Scientist: An isoleucine near the end of a helix sits amid glutamates and lysines on Cmr5, a CRISPR type III-B protein from Bacillota. We have a nanobody against that patch, with both chains numbered sequentially.

Target: MKITIEMSEVAYEIAKKVYSGKHTRTEGKIEINKITGMNEGSAQAFITIFLAMMNGEVYKRAFNNETNRLLFERIKRDFGNEYYIKALDAAQQHVYYYSTLDKGNLVGLQSIINEMRS

Starting nanobody: QVQLVESGGGLVQAGGSLRLSCAASRRASVFNWMAWFRQAPGKEREFVAKILSYIDYTTYGDSVKGRFTISRDNAEYLVYLQMDSLKPEDTAVYYCAARVRPGVGNSPEYYDYWGQGTQVTVSS

Predicted complex (target, then binder):
């Protein structure tokens, strides 16, 4: 299933409710699926990735480049520079994690990280 | 059985304002999206604005951003479109629509219920 940028915009708003405690992770997953049609596995991954970004922690599943840009931009907009740096650190850890697995590169994500840190 | 009824259309001078209302005959909480579309003579239906039924999220068509505001009455079946800084190009029949099916697309075919429309005419 293809995840569009508008699906990710809605998912981000719901993930913020999970972060704030207004929704459980399960409630957030169900809501993203119900509203956007993003499958439940992808919805769960979206929430996990967002929360990892907010904590500067590694995550193990990737989204497309448009969604990665959205997440960095929206985190900066809504939570400020400290959390923006944490999100970029989390994504850098993901790039390193991915490089240990299947011999492919996350060239697009690495490029986005480099651009946004400059 | 869902019926959507628009009201508030009319004639207004360029630069003026108008507020449209959409009343749903049944539970608005069962809809994912409520939206406004418009259709000018000889043109296809154009997406204007949409609002989620139970979180604060709105989006707008590029031609109306900054001039139009979609809103709803909390926990009720009313959706509003506040139209400011009106231009003759805004002249159209405006339709209220509701979407139950999952998804985020703005194409008219993804909307499940439609009102009959209200005419807005903006004179120069």
């Amino acid at each position: 299933m293809k995840i569009t940028i508008e699906m990710s915009e809605v998912a981000y708003e719901i993930a913020k409710k999970v972060y704030s405690g207004k929704h459980t992770r399960t409630e957030g997953k169900i809501e993203i699926n119900k509203i956007t049609g993003m499958n439940e596995g992808s919805a769960q991954a979206f929430i996990t990735i967002f929360l990892a970004m907010m904590n500067g922690e590694v995550y193990k599943r990737a989204f497309n480049n448009e969604t990665n840009r959205l997440l960095f931009e929206r985190i900066k907009r809504d939570f400020g520079n400290e959390y923006y740096i944490k999100a970029l650190d989390a994504a850098q850890q993901h790039v390193y994690y991915y490089s240990t697995l299947d011999k492919g590169n996350l060239v697009g994500l690495q490029s986005i990280i480099n651009e946004m840190r400059s | 059985q869902v019926q959507l009824v628009e009201s508030g259309g009319g004639l207004v001078q360029a630069g003026g304002s108008l507020r449209l209302s959409c009343a749903a005959s049944r539970r608005a909480s069962v809809f994912n999206w409520m939206a406004w579309f418009r259709q000018a003579p000889g043109k296809e239906r154009e997406f204007v604005a949409k609002i989620l039924s139970y979180i604060d999220y709105t989006t707008y068509g590029d031609s109306v951003k900054g001039r139009f505001t979609i809103s709803r009455d909390n926990a009720e079946y009313l959706v509003y479109l506040q139209m400011d800084s009106l231009k003759p190009e805004d002249t159209a029949v405006y339709y209220c629509a509701a979407r139950v099916r999952p998804g985020v697309g703005n194409s008219p075919e993804y909307y499940d219920y439609w009102g009959q429309g209200t005419q807005v005419t903006v004179s120069s």

Colleague: That isoleucine is the target's I35. Every structure and outcome here is computed, with no binding measurements behind it. Each design adds replacements to the template, the best nanobody so far.

Scientist: Take N32G/L52V/Y57F/G103P. The binder's N32 hydrogen-bonds to the backbone of target K34 and, like L52, rests on I35. Y57 bonds to E9 and lies along V10 and E13, while G103 pairs backbone to backbone with I35.

Colleague: It ranks far lower, with no reliable binding arrangement. The replacements remove several hydrogen-bonding groups at once, so none can be singled out.

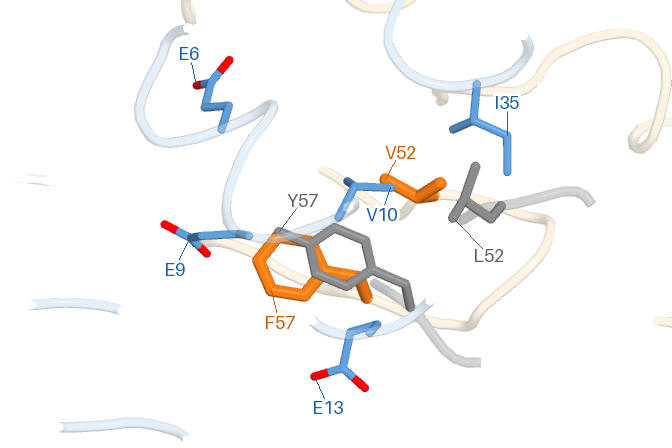
Binder replacements Y57F and L52V near target E9, V10 and I35, with old side chains gray, new ones orange and target residues blue. The close-ups each come from a single predicted structure, whose polar contacts are dashed; the discussion ignores those that don't recur across predictions.

Scientist: What about N32T/G103K/V104I? Besides N32 and G103, it changes V104, which nestles against target E6, M7 and T36.

Colleague: A large predicted loss, and the model cannot settle on a complex. Extra bulk at neighboring CDR3 positions may crowd the target.

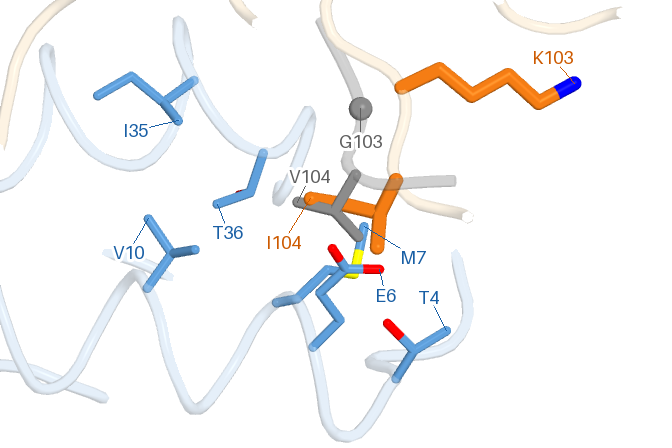
V104I and G103K near target M7, I35 and T36.

Scientist: And W33L/L52I/P102H? W33 covers target V10 and I35, L52 meets I35, and P102 leans on K34.

Colleague: The calculation strongly disfavors it and leaves the docking uncertain. Leucine may cover that hydrophobic patch less well than tryptophan, though it isn't tested alone.

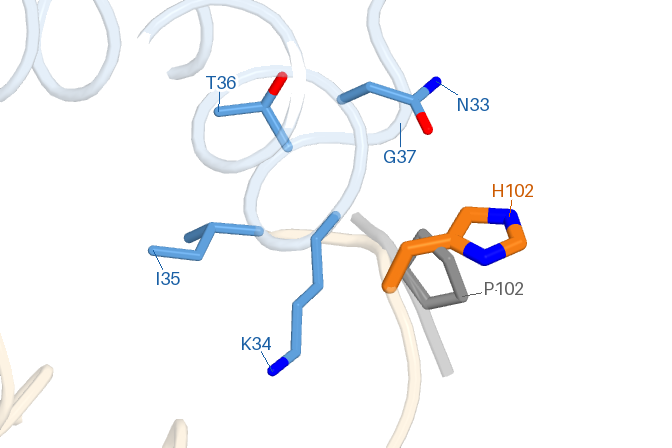
P102H beside target K34 and I35.

Scientist: Y54Q/Y57W/G103S alters Y54, which lies against target E31 and I35, along with Y57 on the E9 helix and G103 at I35.

Colleague: This too ranks far lower. Without a trustworthy placement, there are no contacts to explain why.

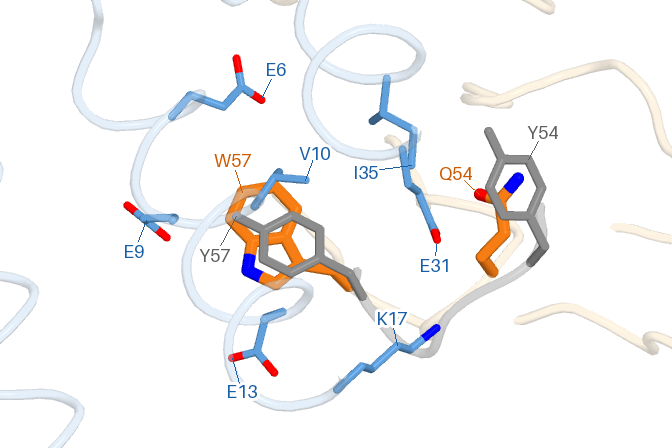
Y57W and Y54Q near target E9, V10, E31 and I35.

Scientist: Suppose we make only L52A, trimming the CDR2 leucine that touches target I35.

Colleague: It is predicted to bind more tightly and becomes the template. Alanine only grazes I35, but the binder's W33 gains a hydrogen bond to the I35 backbone, and Y54's backbone gains one to target K17. The smaller side chain probably lets its neighbors settle into better positions.

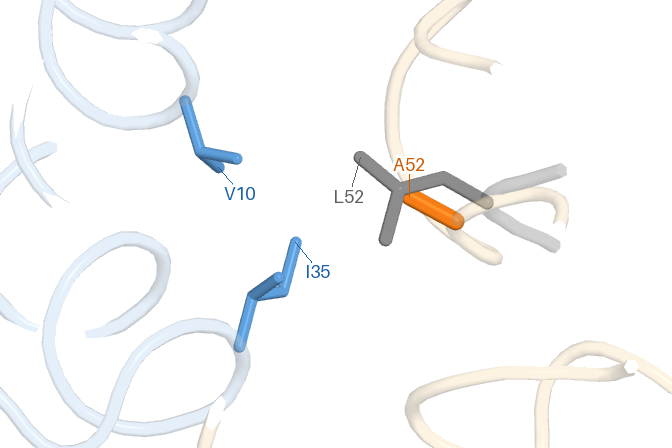
L52A near target V10 and I35.

Scientist: Then Y54T/I55V/Y111F? In the template, Y54 contacts target E31 and I35 and bonds to K17 and K34. I55 rests on I14 and K17, and Y111 has no lasting contact.

Colleague: A predicted gain, so these replacements carry forward. T54 keeps the backbone bond to K17 and hydrogen-bonds to E31. V55 fits against E13, I14 and K17, F111 stays off the target, and the binder's N32 now packs against K34. A small hydroxyl side chain plausibly suits the E31 carboxylate, but the credit belongs to the set.

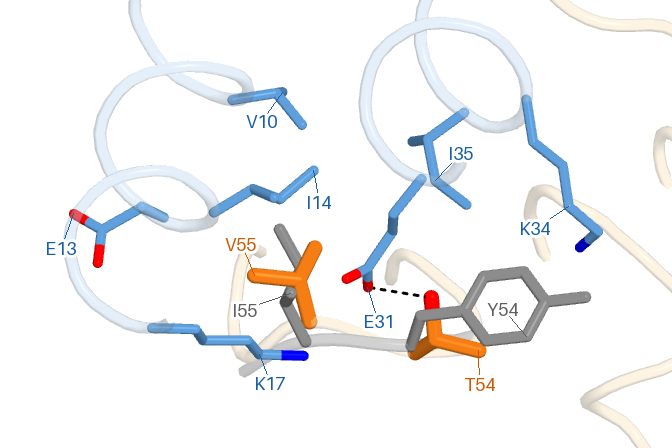
I55V and Y54T near target I14, K17 and E31.

Scientist: How does K50N/D56N/G103I fare? K50 forms a salt bridge with target E6, D56 brushes E13, and G103 holds the I35 backbone.

Colleague: It is predicted to bind far more weakly. Neither asparagine keeps a contact, and I103 only skims I35 and T36. The binder's P102 gains a backbone bond to target G37, which apparently cannot make up for the lost salt bridge and I35 pairing.

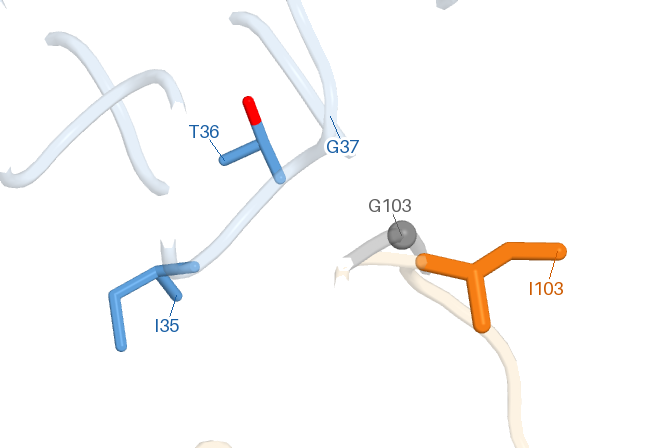
G103I beside target I35, T36 and G37.

Scientist: Consider F31Y/K50R/Y57R/P102W. F31 has no stable contact, K50 pairs with target E6, Y57 now spans E6, E9 and V10, and P102 meets K34.

Colleague: It ranks far lower, with no dependable complex. Arginine preserves the charge at 50, but the other replacements obscure whether it could serve there.

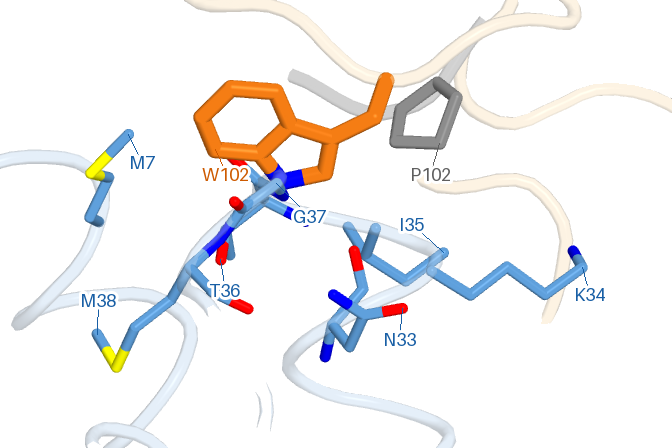
P102W, laid onto the template's pose, near target K34, I35 and G37.

Scientist: K50Y/P102T/V104A changes the partners of target E6 and K34, plus the valine against M7 and T36.

Colleague: The calculation disfavors it. Y50 and Y57 hydrogen-bond to E6, and T102 contacts N33 and K34. But A104 makes only glancing contacts, and G103's backbone bond shifts from I35 to K34. Neutral bonds may be a poor trade for the salt bridge, and alanine may leave the valine's space underfilled.

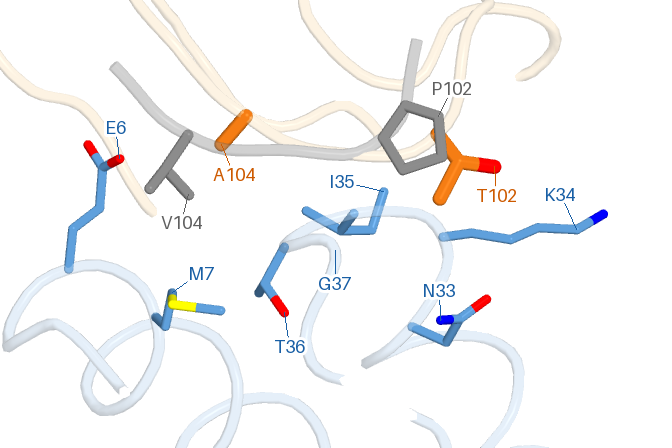
V104A and P102T near target M7, K34 and T36.

Scientist: What does P102S do alone, replacing the proline against target K34?

Colleague: The ranking is essentially unchanged, so the template stays. Serine hydrogen-bonds to the K34 backbone, perhaps an even exchange for proline's packing.

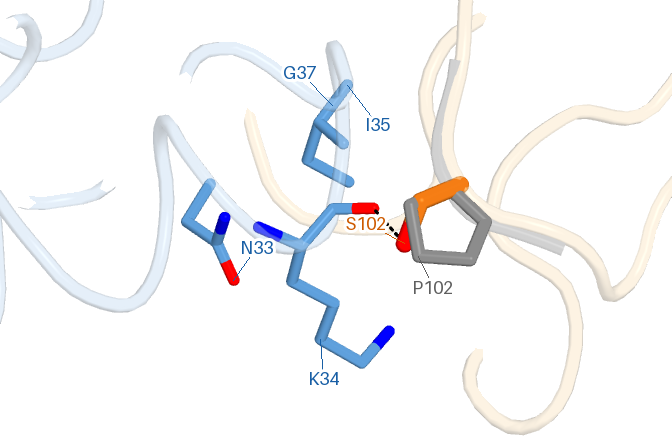
P102S beside target K34.

Scientist: And K50E alone, at the salt bridge to target E6?

Colleague: The predicted loss is large. A carboxylate now sits close to E6, presumably turning attraction into repulsion. This is the clearest evidence that the charge at 50 matters.

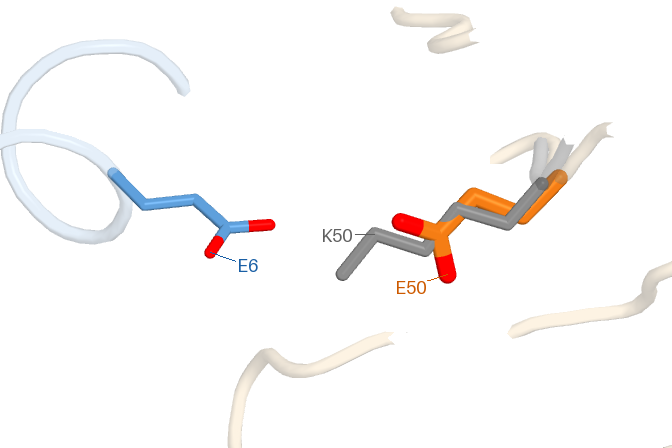
K50E facing target E6.

Scientist: Try Y57N/T59Y/V104K/G105E. Y57 and V104 cover target E6, V10 and M7 between them, while T59 and G105 just reach E6.

Colleague: It falls far lower in the ranking, and its placement is unresolved. Polar groups replace hydrophobic packing and another acid arrives near E6; either could hurt.

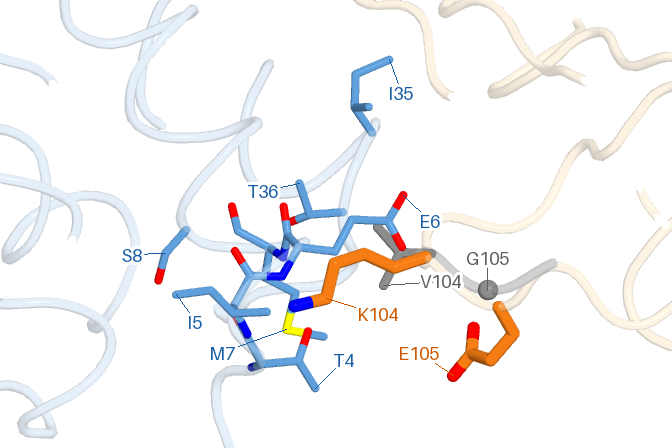
V104K and G105E, laid onto the template's pose, near target E6, M7 and T36.

Scientist: What of F31N/T54R/P102R/G103H? F31 is off the interface, T54 bonds to target K17 and E31, P102 touches K34, and G103 pairs with I35.

Colleague: It is predicted to bind more weakly. R54 forms a salt bridge with E31, R102 bonds to N33, and V55 reaches I35. Yet H103 loses the I35 backbone bond and N32 stops packing on K34. Those losses may outweigh the added polar contacts.

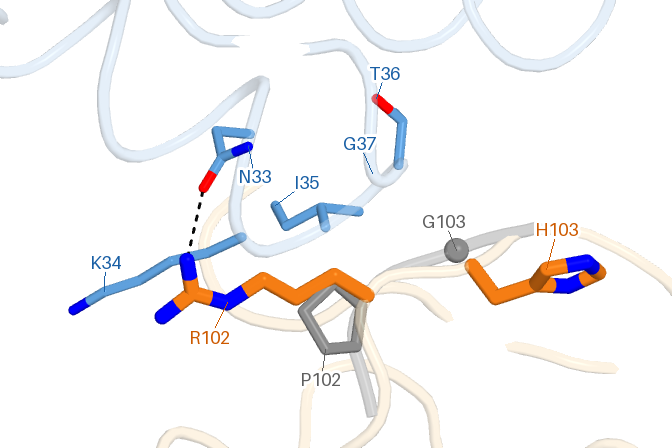
P102R and G103H near target N33, K34 and I35.

Scientist: V55T/D56L/V104I? V55 sits against target E13, I14 and K17, D56 grazes E13, and V104 meets E6, M7 and T36.

Colleague: Strongly disfavored by the calculation. T55 loses K17 and L56 makes no lasting contact. I104 additionally reaches V10, but G103's bond again slips from I35 to K34. Since that also happens with alanine at 104, valine may be the size that keeps the loop aligned, though neither is tested alone.

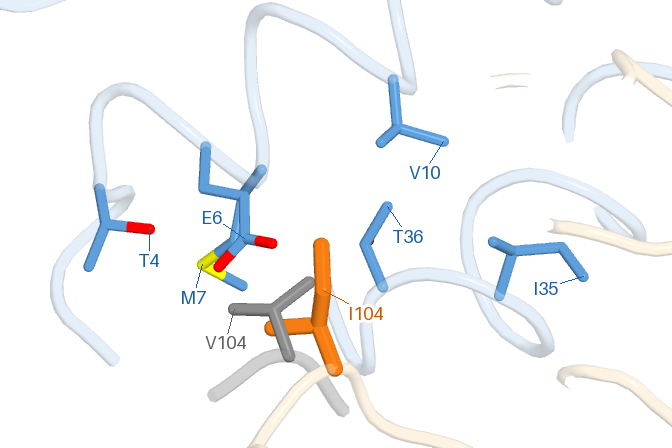
V104I near target M7, V10 and T36.

Scientist: Within S53G/T54S/Y57P/P102N, S53 skims target I35, T54 bonds to K17 and E31, Y57 lies along E6, E9 and V10, and P102 rests on K34. How does it rank?

Colleague: Far lower. S54 keeps threonine's bonds, N102 still meets K34, and T59 gains a bond to E6. However, G53 loses contact, P57 touches only V10 and E13, and the V55–I14 and N32–K34 packing disappears. Glycine and proline may reshape CDR2.

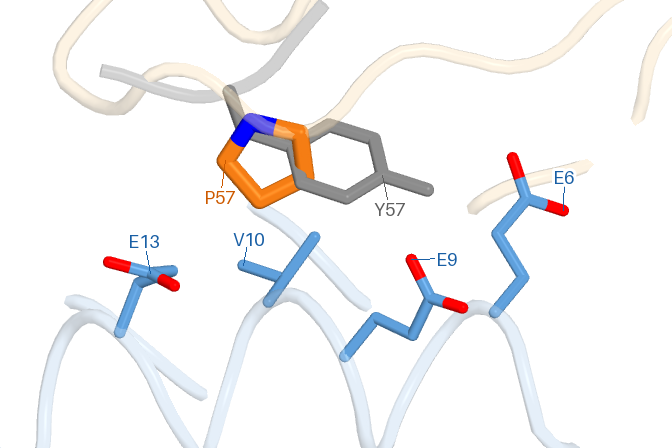
Y57P beside target E6, E9, V10 and E13.

Scientist: And S29R/F31W/Y57M/G103D? S29 brushes target K34, F31 has no partner, Y57 covers the E9 helix, and G103 bonds to I35.

Colleague: A predicted loss. R29 and W31 stay off the target, and M57 packs along E9, V10 and E13. D103 makes only light contacts and lacks the I35 backbone bond, which is a plausible cause.

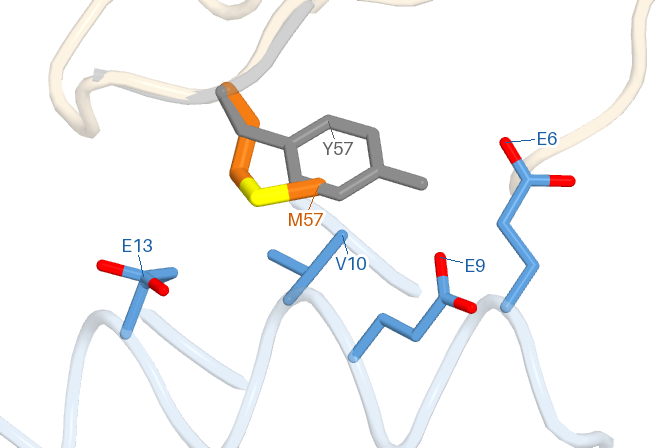
Y57M beside target E9, V10 and E13.

Scientist: In A28L/V30D/R99M/P102S, only P102 has a steady contact to begin with, against target K34. What happens?

Colleague: It ranks higher and becomes the template. S102 bonds to the K34 backbone, while L28, D30 and M99 make no lasting contacts. Since P102S alone is neutral, the other replacements probably contribute, perhaps through loop shape. The contacts don't explain it.

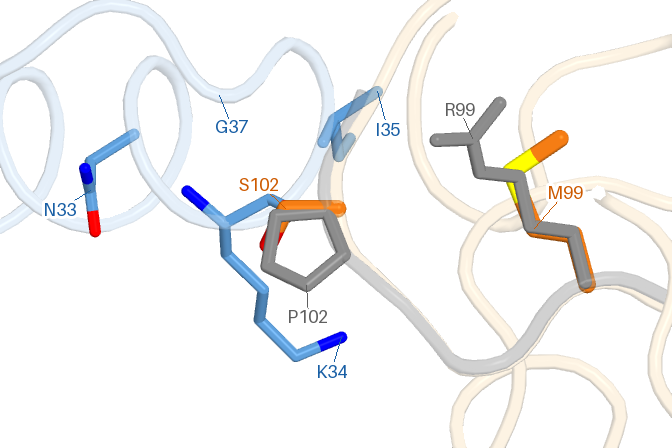
P102S and R99M, with target K34 and I35.

Scientist: What about G103P by itself, at the backbone pairing with target I35?

Colleague: It is predicted to bind far more weakly. P103 has no stable contact. Proline lacks an amide hydrogen and restricts the backbone, but every other replacement here also appears in a lower-ranked design, suggesting that glycine's small size or flexibility permits the close approach.

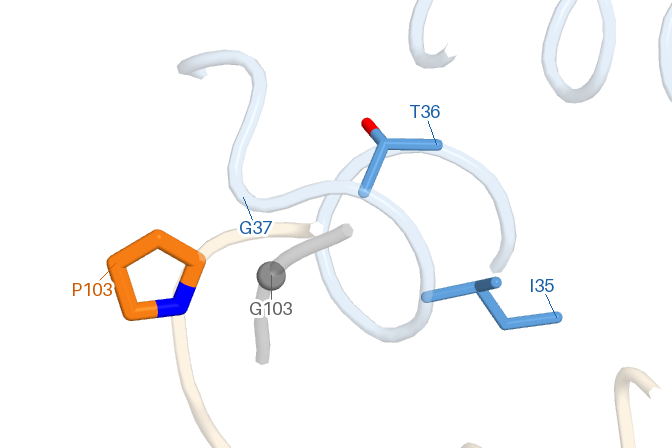
G103P beside target I35, T36 and G37.

Scientist: Which design is best overall?

Colleague: The one carrying A28L/V30D/L52A/Y54T/I55V/R99M/P102S/Y111F. It ranks far higher than the start, with a confidently predicted interface.

Final nanobody: QVQLVESGGGLVQAGGSLRLSCAASRRLSDFNWMAWFRQAPGKEREFVAKIASTVDYTTYGDSVKGRFTISRDNAEYLVYLQMDSLKPEDTAVYYCAAMVRSGVGNSPEYFDYWGQGTQVTVSS

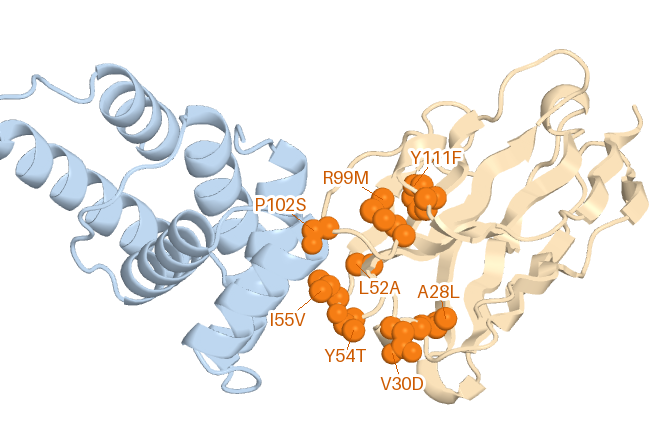
The final complex, with the target pale blue, the binder pale orange and changed side chains as orange spheres.

Scientist: So what does this target want from a binder?

Colleague: The predictions favor engaging both the side chain and backbone of target I35. The binder's W33 covers V10 and I35 and bonds to the I35 backbone, G103 pairs with that backbone, and N32 holds K34. The best-isolated preferences are lysine at 50 opposite E6, a small alanine at 52, and glycine over proline at 103. Position 102 accepts proline or serine.

Evidence from combined replacements favors threonine at 54 for E31, valine at 55 against I14, tyrosine at 57 along E6, E9 and V10, and valine at 104 against M7 and T36. The calculations argue against an acid facing E6, any side chain at 103, and adding contacts at the expense of the I35 backbone bond.